The target was an HTH LytTR-type domain-containing protein from Butyrivibrio.

Target sequence: MDSRIFSKQHGGGVALLRQSEIVYLQVDDKYINIYTDTNKYYVRSSLNECMRKLEKNFVRISRNVVVNFDNAVCVQDGEVIVNNGDKLSVSRRRWKEVKMAYMVYLNEK

Starting minibinder sequence: VKGEIQVRYLLRFNPQLRREAQKVLRRAGLSEEEAADSNMAVDVTPVGDTTISVELELTYGGRVYSETFRMSDRDFLRFLARKRAQ

A model of the two together, with the target as the first chain:
């Protein structure tokens, strides 16, 4: 099931993004940046508000970052490495729970 | 964290998991061939910064057989990634 969210493109215009295309979301002041493999989008919202619309494979890894585990390559050494090569730091207090969540994710049939 | 994993994968992708799964099978009186398509229940608990406690549990013939052991969380994640790639 590939639910969608609305966002804005740089340069104006509205985009309807498939959640499967999203690699991660990142807080930037009053906006949430939404990264795909090739593009950056944004929405005027809070991370909590975005999380309510996102599927369960989106996991908060720090105060400012939510990652799509479907696009994670590896979770190690306090980081999540994603499909576009970015390395996303996991907050120290969340590290154990993020590792456990990724174990659950990987074990889904 | 609880889940189920097929015995065939426990026997193949990590030597420690293979050894522990083999203990469970011996207690149940099952060969690896007989059990390969069966599942073990797997319960994973963090016990340190890099260490997890793993319990493998097989129900067979109305009885429950289990092993609990510690292993590297990195090794278990690597095992899961190999399993998922199948």

All structures and binding effects described here were predicted by computation, and none was measured experimentally.

## Mutant 1: Leu77 to Ile

Leu77, in helix 4 of the binder, rested against target Tyr102 and Met103 and was changed to Ile. The mutant ranked far better than the starting design and became the running best. Ile77 touched the same target residues, so the contacts alone did not explain the gain. Its branch near the backbone may have fitted this hydrophobic patch more closely.

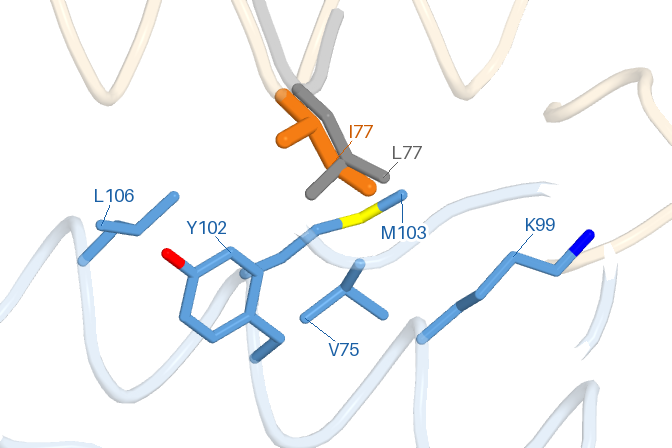
Leu77 to Ile, with the old side chain in gray, the new one in orange and target residues, including Lys99, Tyr102 and Met103, in blue. The close-ups each come from a single predicted structure, whose polar contacts are dashed; only those that persist from model to model count as bonds in the text.

## Mutant 2: Lys83 to His

Further along helix 4, binder Lys83 lay against target Asn107 and formed a hydrogen bond with it. Its mutation to His was predicted to be strongly deleterious and was not kept. The binder could no longer be placed reliably on the target, leaving no contacts to interpret. A rigid ring may have been hard to accommodate in place of the flexible lysine.

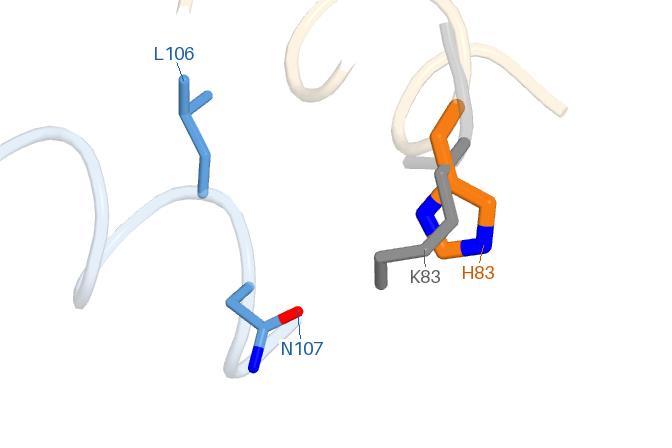
Lys83 to His, beside target Leu106 and Asn107.

## Mutant 3: Ala81 to Leu

Binder Ala81, a helix 4 residue that only grazed target Leu106, was replaced by Leu. The predicted effect was neutral, and the running best retained Ala. Leu81 made fuller contact with Leu106, but binder Lys83 lost its packing against target Asn107. The gain and the loss may have offset each other.

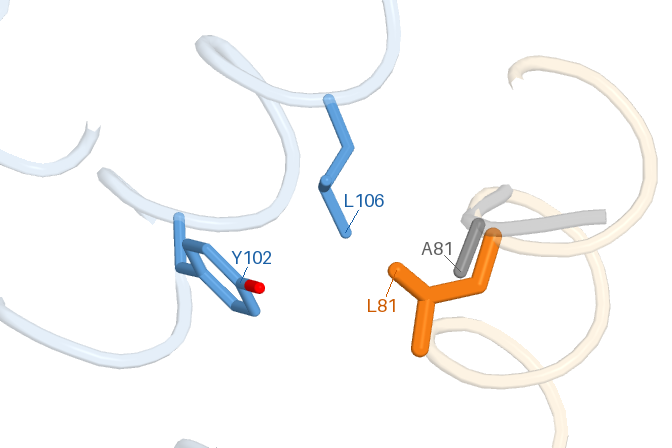
Ala81 to Leu, near target Tyr102 and Leu106.

## Mutant 4: Ile5 to Leu

In strand 1 of the binder, Ile5 made marginal contact with target Asn107. Mutating it to Leu gave a design that ranked worse than the running best and was set aside. Contact with Asn107 remained marginal, while binder Val44 came away from target Met100. The altered branching may have shifted the binder's strands, affecting the interface indirectly.

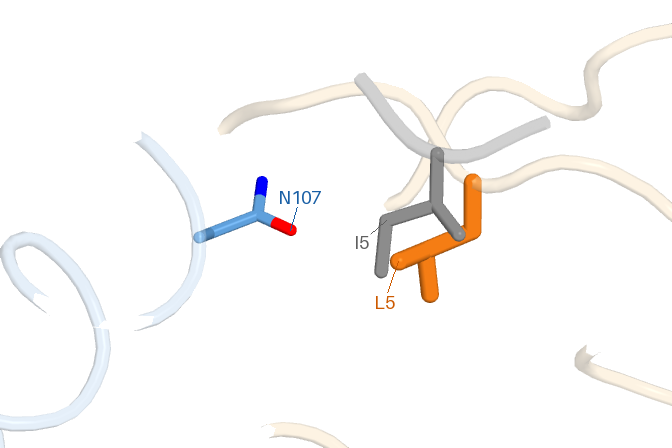
Ile5 to Leu, shown with target Asn107.

## Mutant 5: Arg84 to Phe

Arg84, in binder helix 4, formed hydrogen bonds with the backbone and side chain of target Tyr105 and leaned on Tyr105 and Leu106. Replacing it with Phe was expected to reduce affinity greatly, so Arg stayed. Phe84 lay against target Leu106 and Lys109, and binder Ile77 gained contact with target Lys99, but the interactions with Tyr105 disappeared. The new packing probably could not compensate for the lost hydrogen bonds.

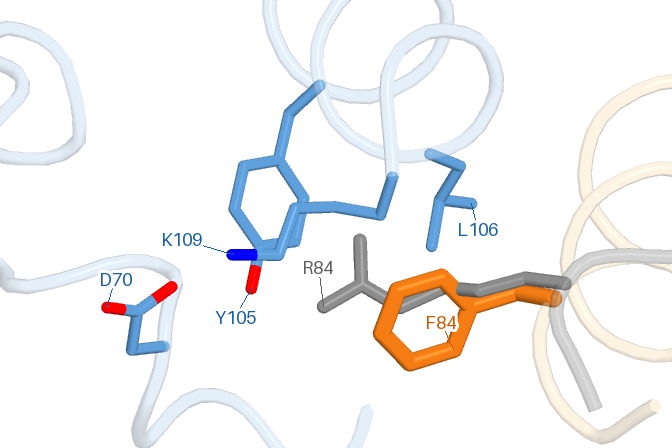
Arg84 to Phe, with target Asp70, Tyr105, Leu106 and Lys109.

## Mutant 6: Asp73 to Glu

Binder Asp73, in helix 4, formed a salt bridge with target Lys99. Mutation to Glu preserved the charge and lengthened the side chain by a methylene group. By the model, this mutant was much less likely to bind, and it was discarded. No dependable bound arrangement emerged. Negative charge alone appeared insufficient, perhaps because the salt bridge depended on the shorter reach of Asp.

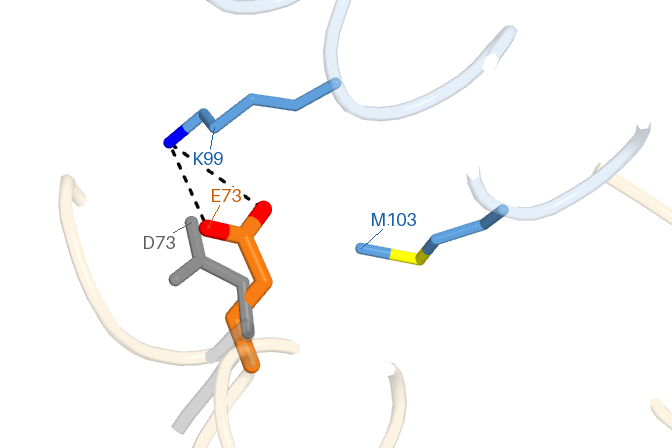
Asp73 to Glu, near target Lys99 and Met103.

## Mutant 7: Asp49 to Gly

Asp49, in a binder loop, made a backbone hydrogen bond to target Lys99 and was changed to Gly. The predicted effect was negative, and Asp was retained. The backbone bond survived, and binder Pro46 gained contact with target Lys96, so the contacts offered no direct explanation. Gly may have loosened the loop, and it removed a negative charge near Lys96, with which Asp49 had formed a salt bridge in the starting design.

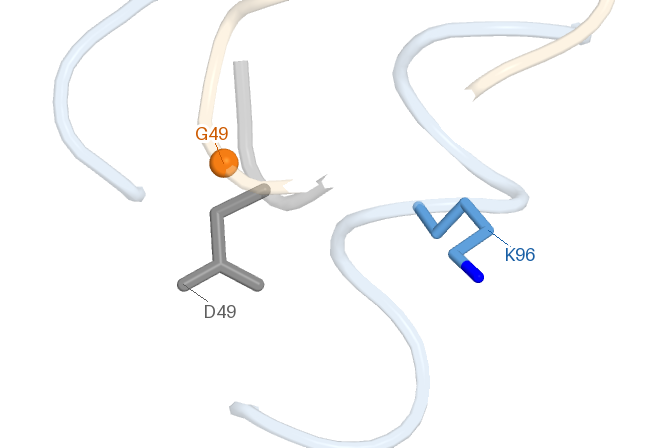
Asp49 to Gly, beside target Lys96.

## Mutant 8: Val1 to Met

Val1, at the beginning of binder strand 1, sat against target Met100 and Val104. Its mutation to Met was predicted to be beneficial and joined Ile77 in the running best. Met1 kept the contact with Val104 and exchanged Met100 for target Met103 and Asn107. The longer, unbranched side chain probably followed the surface of the target helix more easily than the compact valine.

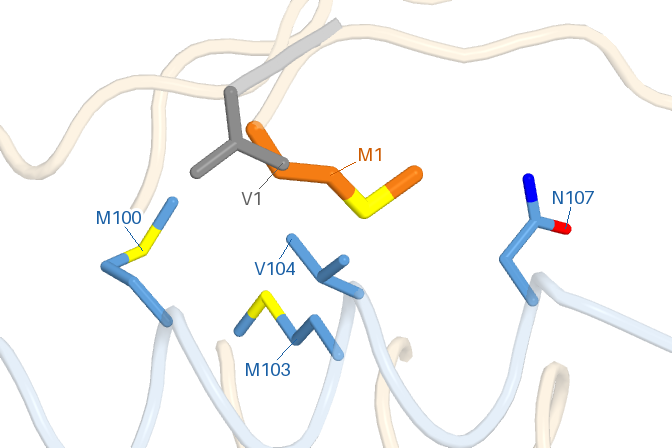
Val1 to Met, with target Met100, Met103, Val104 and Asn107.

## Mutant 9: Gly3 to His

Binder Gly3, in strand 1, just brushed target Asn107 and was replaced by His. This mutant ranked far worse than the running best and was dropped. His3 lay against Asn107 and formed a hydrogen bond with it, and binder Pro46 reached target Lys96. However, binder Met1 moved off target Met103 and Asn107 and onto Met100. The added side chain may have crowded Met1 out of a more favorable position.

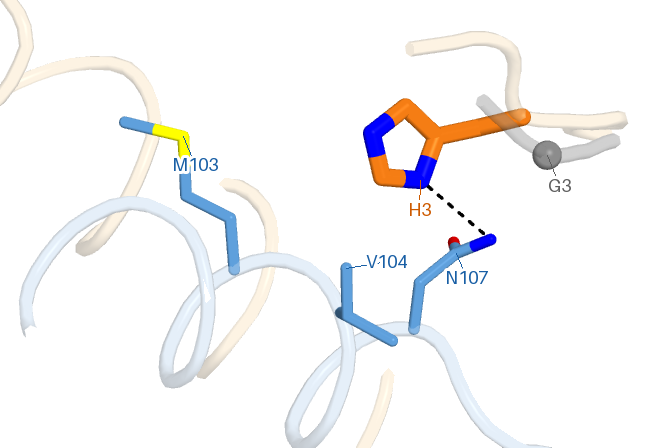
Gly3 to His, near target Met103, Val104 and Asn107.

## Mutant 10: Glu55 to Arg

Glu55, in binder strand 3, had no persistent contact with the target, and mutation to Arg reversed its charge. The ranking was essentially unchanged, and the running best kept Glu. Arg55 likewise made no lasting contact, although binder Pro46 lost its packing against target Met100. The position probably lay too far from the interface for its charge to matter much.

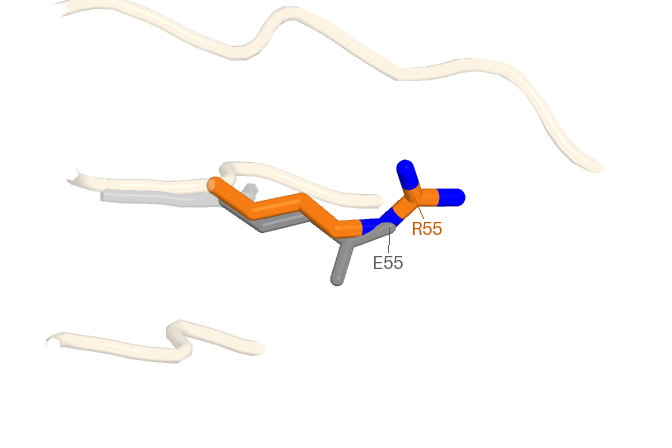
Glu55 to Arg, with no target residue close enough to be drawn.

## Mutant 11: Lys83 to Val

Binder Lys83, the helix 4 hydrogen-bond partner of target Asn107, was next changed to Val. The mutation was expected to reduce affinity and was not carried forward. Val83 did not engage the target consistently. Its short, nonpolar side chain offered nothing to the Asn107 amide, and branching close to the backbone may also have been unfavorable at this point in the helix.

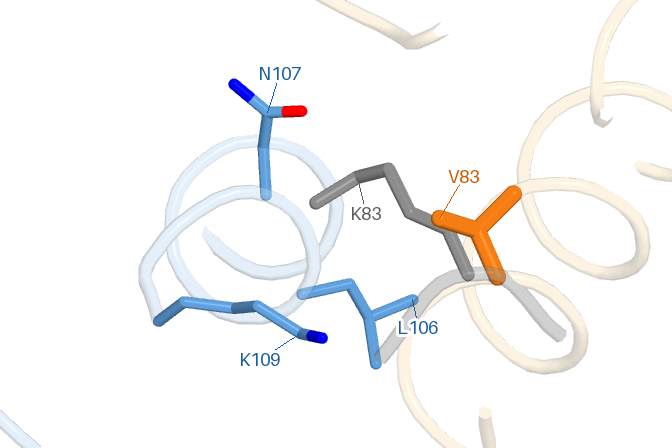
Lys83 to Val, with target Leu106, Asn107 and Lys109.

## Mutant 12: Gly3 to Gln

Gln was introduced in place of binder Gly3, which made only glancing contact with target Asn107. The predicted effect was strongly negative, so Gly remained. Like His, Gln3 rested on Asn107 and formed a hydrogen bond with it. Meanwhile, binder Met1 lost contact with Asn107, and binder Ile52 with target Met103. Both mutants suggested that a large side chain here cost more in neighboring packing than its hydrogen bond returned.

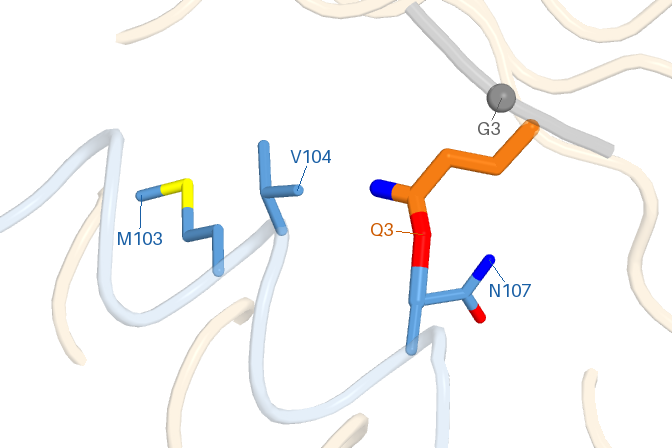
Gly3 to Gln, beside target Met103, Val104 and Asn107.

## Mutant 13: Leu80 to Asn

Leu80, in binder helix 4, was nestled among target Met103, Leu106 and Asn107. Changing it to Asn made the design far less likely to bind, by the model, and the running best was unchanged. The prediction gave no trustworthy placement for the binder. Although similar to Leu in shape, Asn would have put a polar amide into a largely hydrophobic patch, where shedding its surrounding water was probably costly.

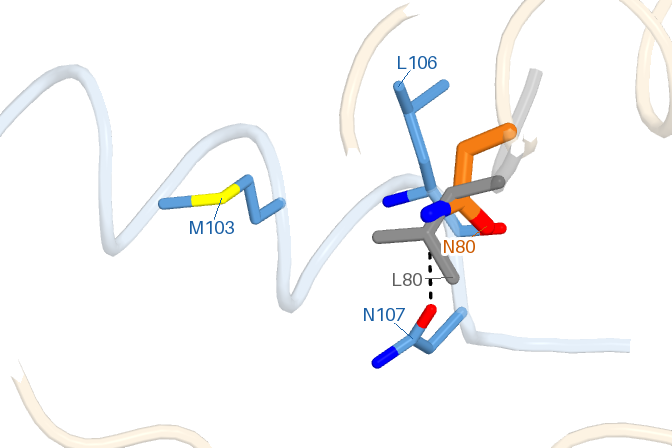
Leu80 to Asn, among target Met103, Leu106 and Asn107.

## Mutant 14: Met1 to Phe

Binder Met1, which extended from strand 1 across target Met103, Val104 and Asn107, was mutated to Phe. The resulting design ranked worse, and Met was kept. Phe1 reached the same target residues, so no lost contact accounted for the decline. The broad, rigid ring may have conformed to this surface less well than a flexible chain.

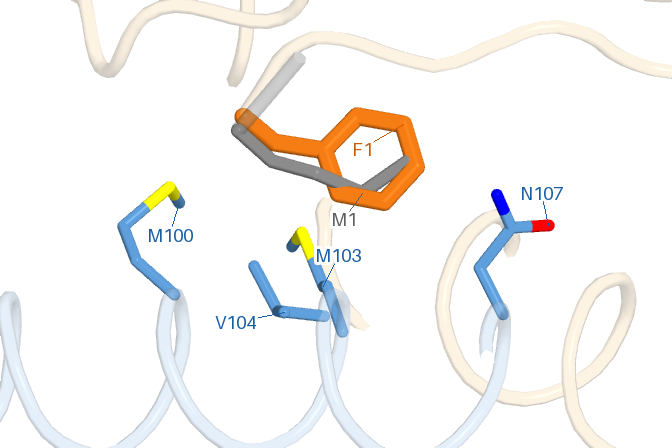
Met1 to Phe, near target Met100, Met103, Val104 and Asn107.

## Mutant 15: Lys83 to Tyr

Tyr was substituted for binder Lys83, which engaged target Asn107 through packing and a hydrogen bond. A large reduction in affinity was predicted, and the mutation was rejected. Tyr83 only skimmed Asn107, and binder Leu80 also lost its contact with that residue. Together with the His mutant, this suggested that an aromatic ring fitted poorly here and could disturb the adjacent turn of helix 4.

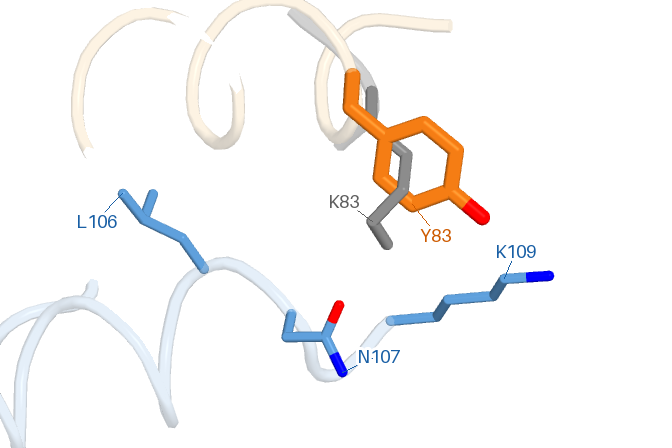
Lys83 to Tyr, beside target Leu106, Asn107 and Lys109.

## Mutant 16: Pro46 to Phe

Pro46, in binder strand 2, touched target Met100 and was replaced by Phe. The mutation was expected to enhance affinity and entered the running best alongside Met1 and Ile77. Phe46 retained the Met100 contact and also lay against target Lys96 and Lys99. Lysine has a long hydrocarbon stem beneath its charged tip, and these stems probably combined with Met100 to offer a nonpolar surface that the ring covered better than Pro.

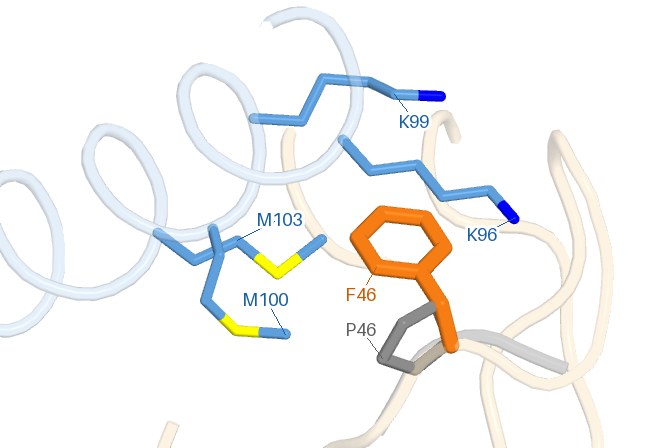
Pro46 to Phe, with target Lys96, Lys99, Met100 and Met103.

## Mutant 17: Met1 to Lys

Binder Met1, still in contact with target Met103, Val104 and Asn107, was changed to Lys. The mutation was predicted to be neutral and was not adopted. Lys1 settled against target Met100 and Val104, and binder Val44 gained contact with Met100. The long, flexible stem of Lys may have stood in for Met, with the Val44 contact helping to offset those that were lost.

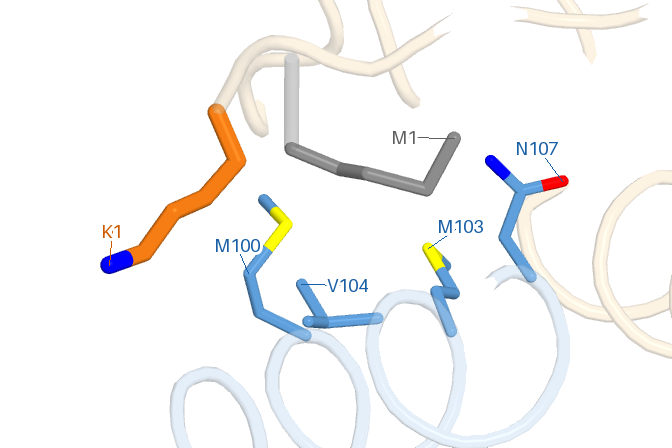
Met1 to Lys, shown with target Met100, Met103, Val104 and Asn107.

## Mutant 18: Lys83 to Asn

Binder Lys83, still lying against target Asn107 and hydrogen-bonded to it, was mutated to Asn. This mutant ranked about level with the running best, which retained Lys. Asn83 made only faint contact with Asn107, and binder Ile77 lost its packing against target Lys99, so the contacts did not explain the tolerance. The lysine hydrogen bond appeared dispensable, at least with Phe46 present. A polar, non-aromatic side chain may have mattered more, consistent with the poorer rankings of His, Tyr and Val.

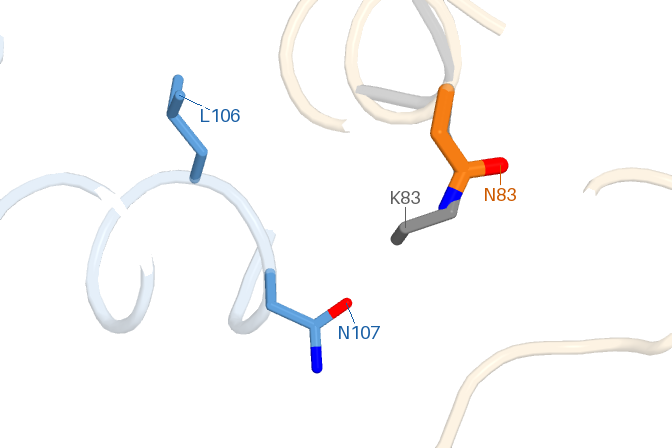
Lys83 to Asn, near target Leu106 and Asn107.

## Final design and target preferences

The best design overall combined Leu77 to Ile, Val1 to Met and Pro46 to Phe. It ranked far better than the starting design, and its interface was predicted with confidence.

Final minibinder sequence: MKGEIQVRYLLRFNPQLRREAQKVLRRAGLSEEEAADSNMAVDVTFVGDTTISVELELTYGGRVYSETFRMSDRDFIRFLARKRAQ

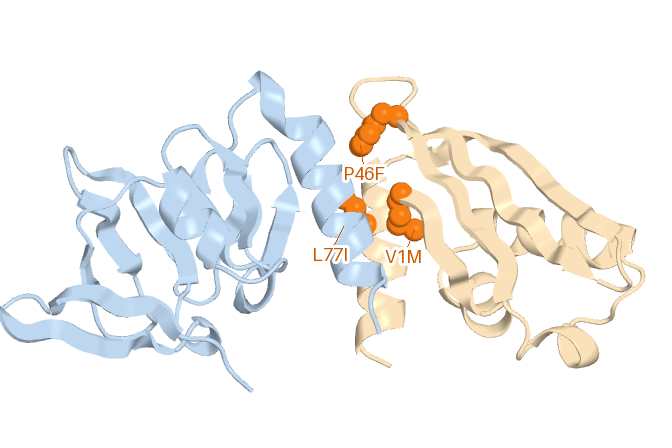
The final complex, with the target in pale blue, the binder in pale orange and the side chains that differ from the start as orange spheres.

The predictions favored hydrophobic coverage of the target's helical surface from Lys96 to Asn107. At its center, binder Ile52, Phe76, Ile77 and Leu80 gathered around target Met103, with Ile much preferred to Leu at position 77 and Leu to Asn at position 80. On the flanks, the model favored the aromatic Phe at binder position 46 and a long, flexible side chain, Met or Lys, at position 1.

Polar binder residues bordered this patch. The predictions favored the short Asp73 opposite target Lys99, Asp49 near target Lys96, and Arg84 hydrogen-bonded to target Tyr105, while binder position 83 accepted Lys or Asn. The final model also included a backbone hydrogen bond from binder Glu4 to target Asn107 and a salt bridge from binder Arg74 to target Asp77, although these positions, like 52 and 76, were not varied.

The predictions disfavored His or Gln in place of binder Gly3, aromatic rings at positions 1, 83 and 84, Val at position 83 and Gly at position 49. Even the conservative mutations Asp73 to Glu and Ile5 to Leu were predicted to be deleterious, the former strongly, suggesting that side-chain length and shape mattered alongside charge and hydrophobicity.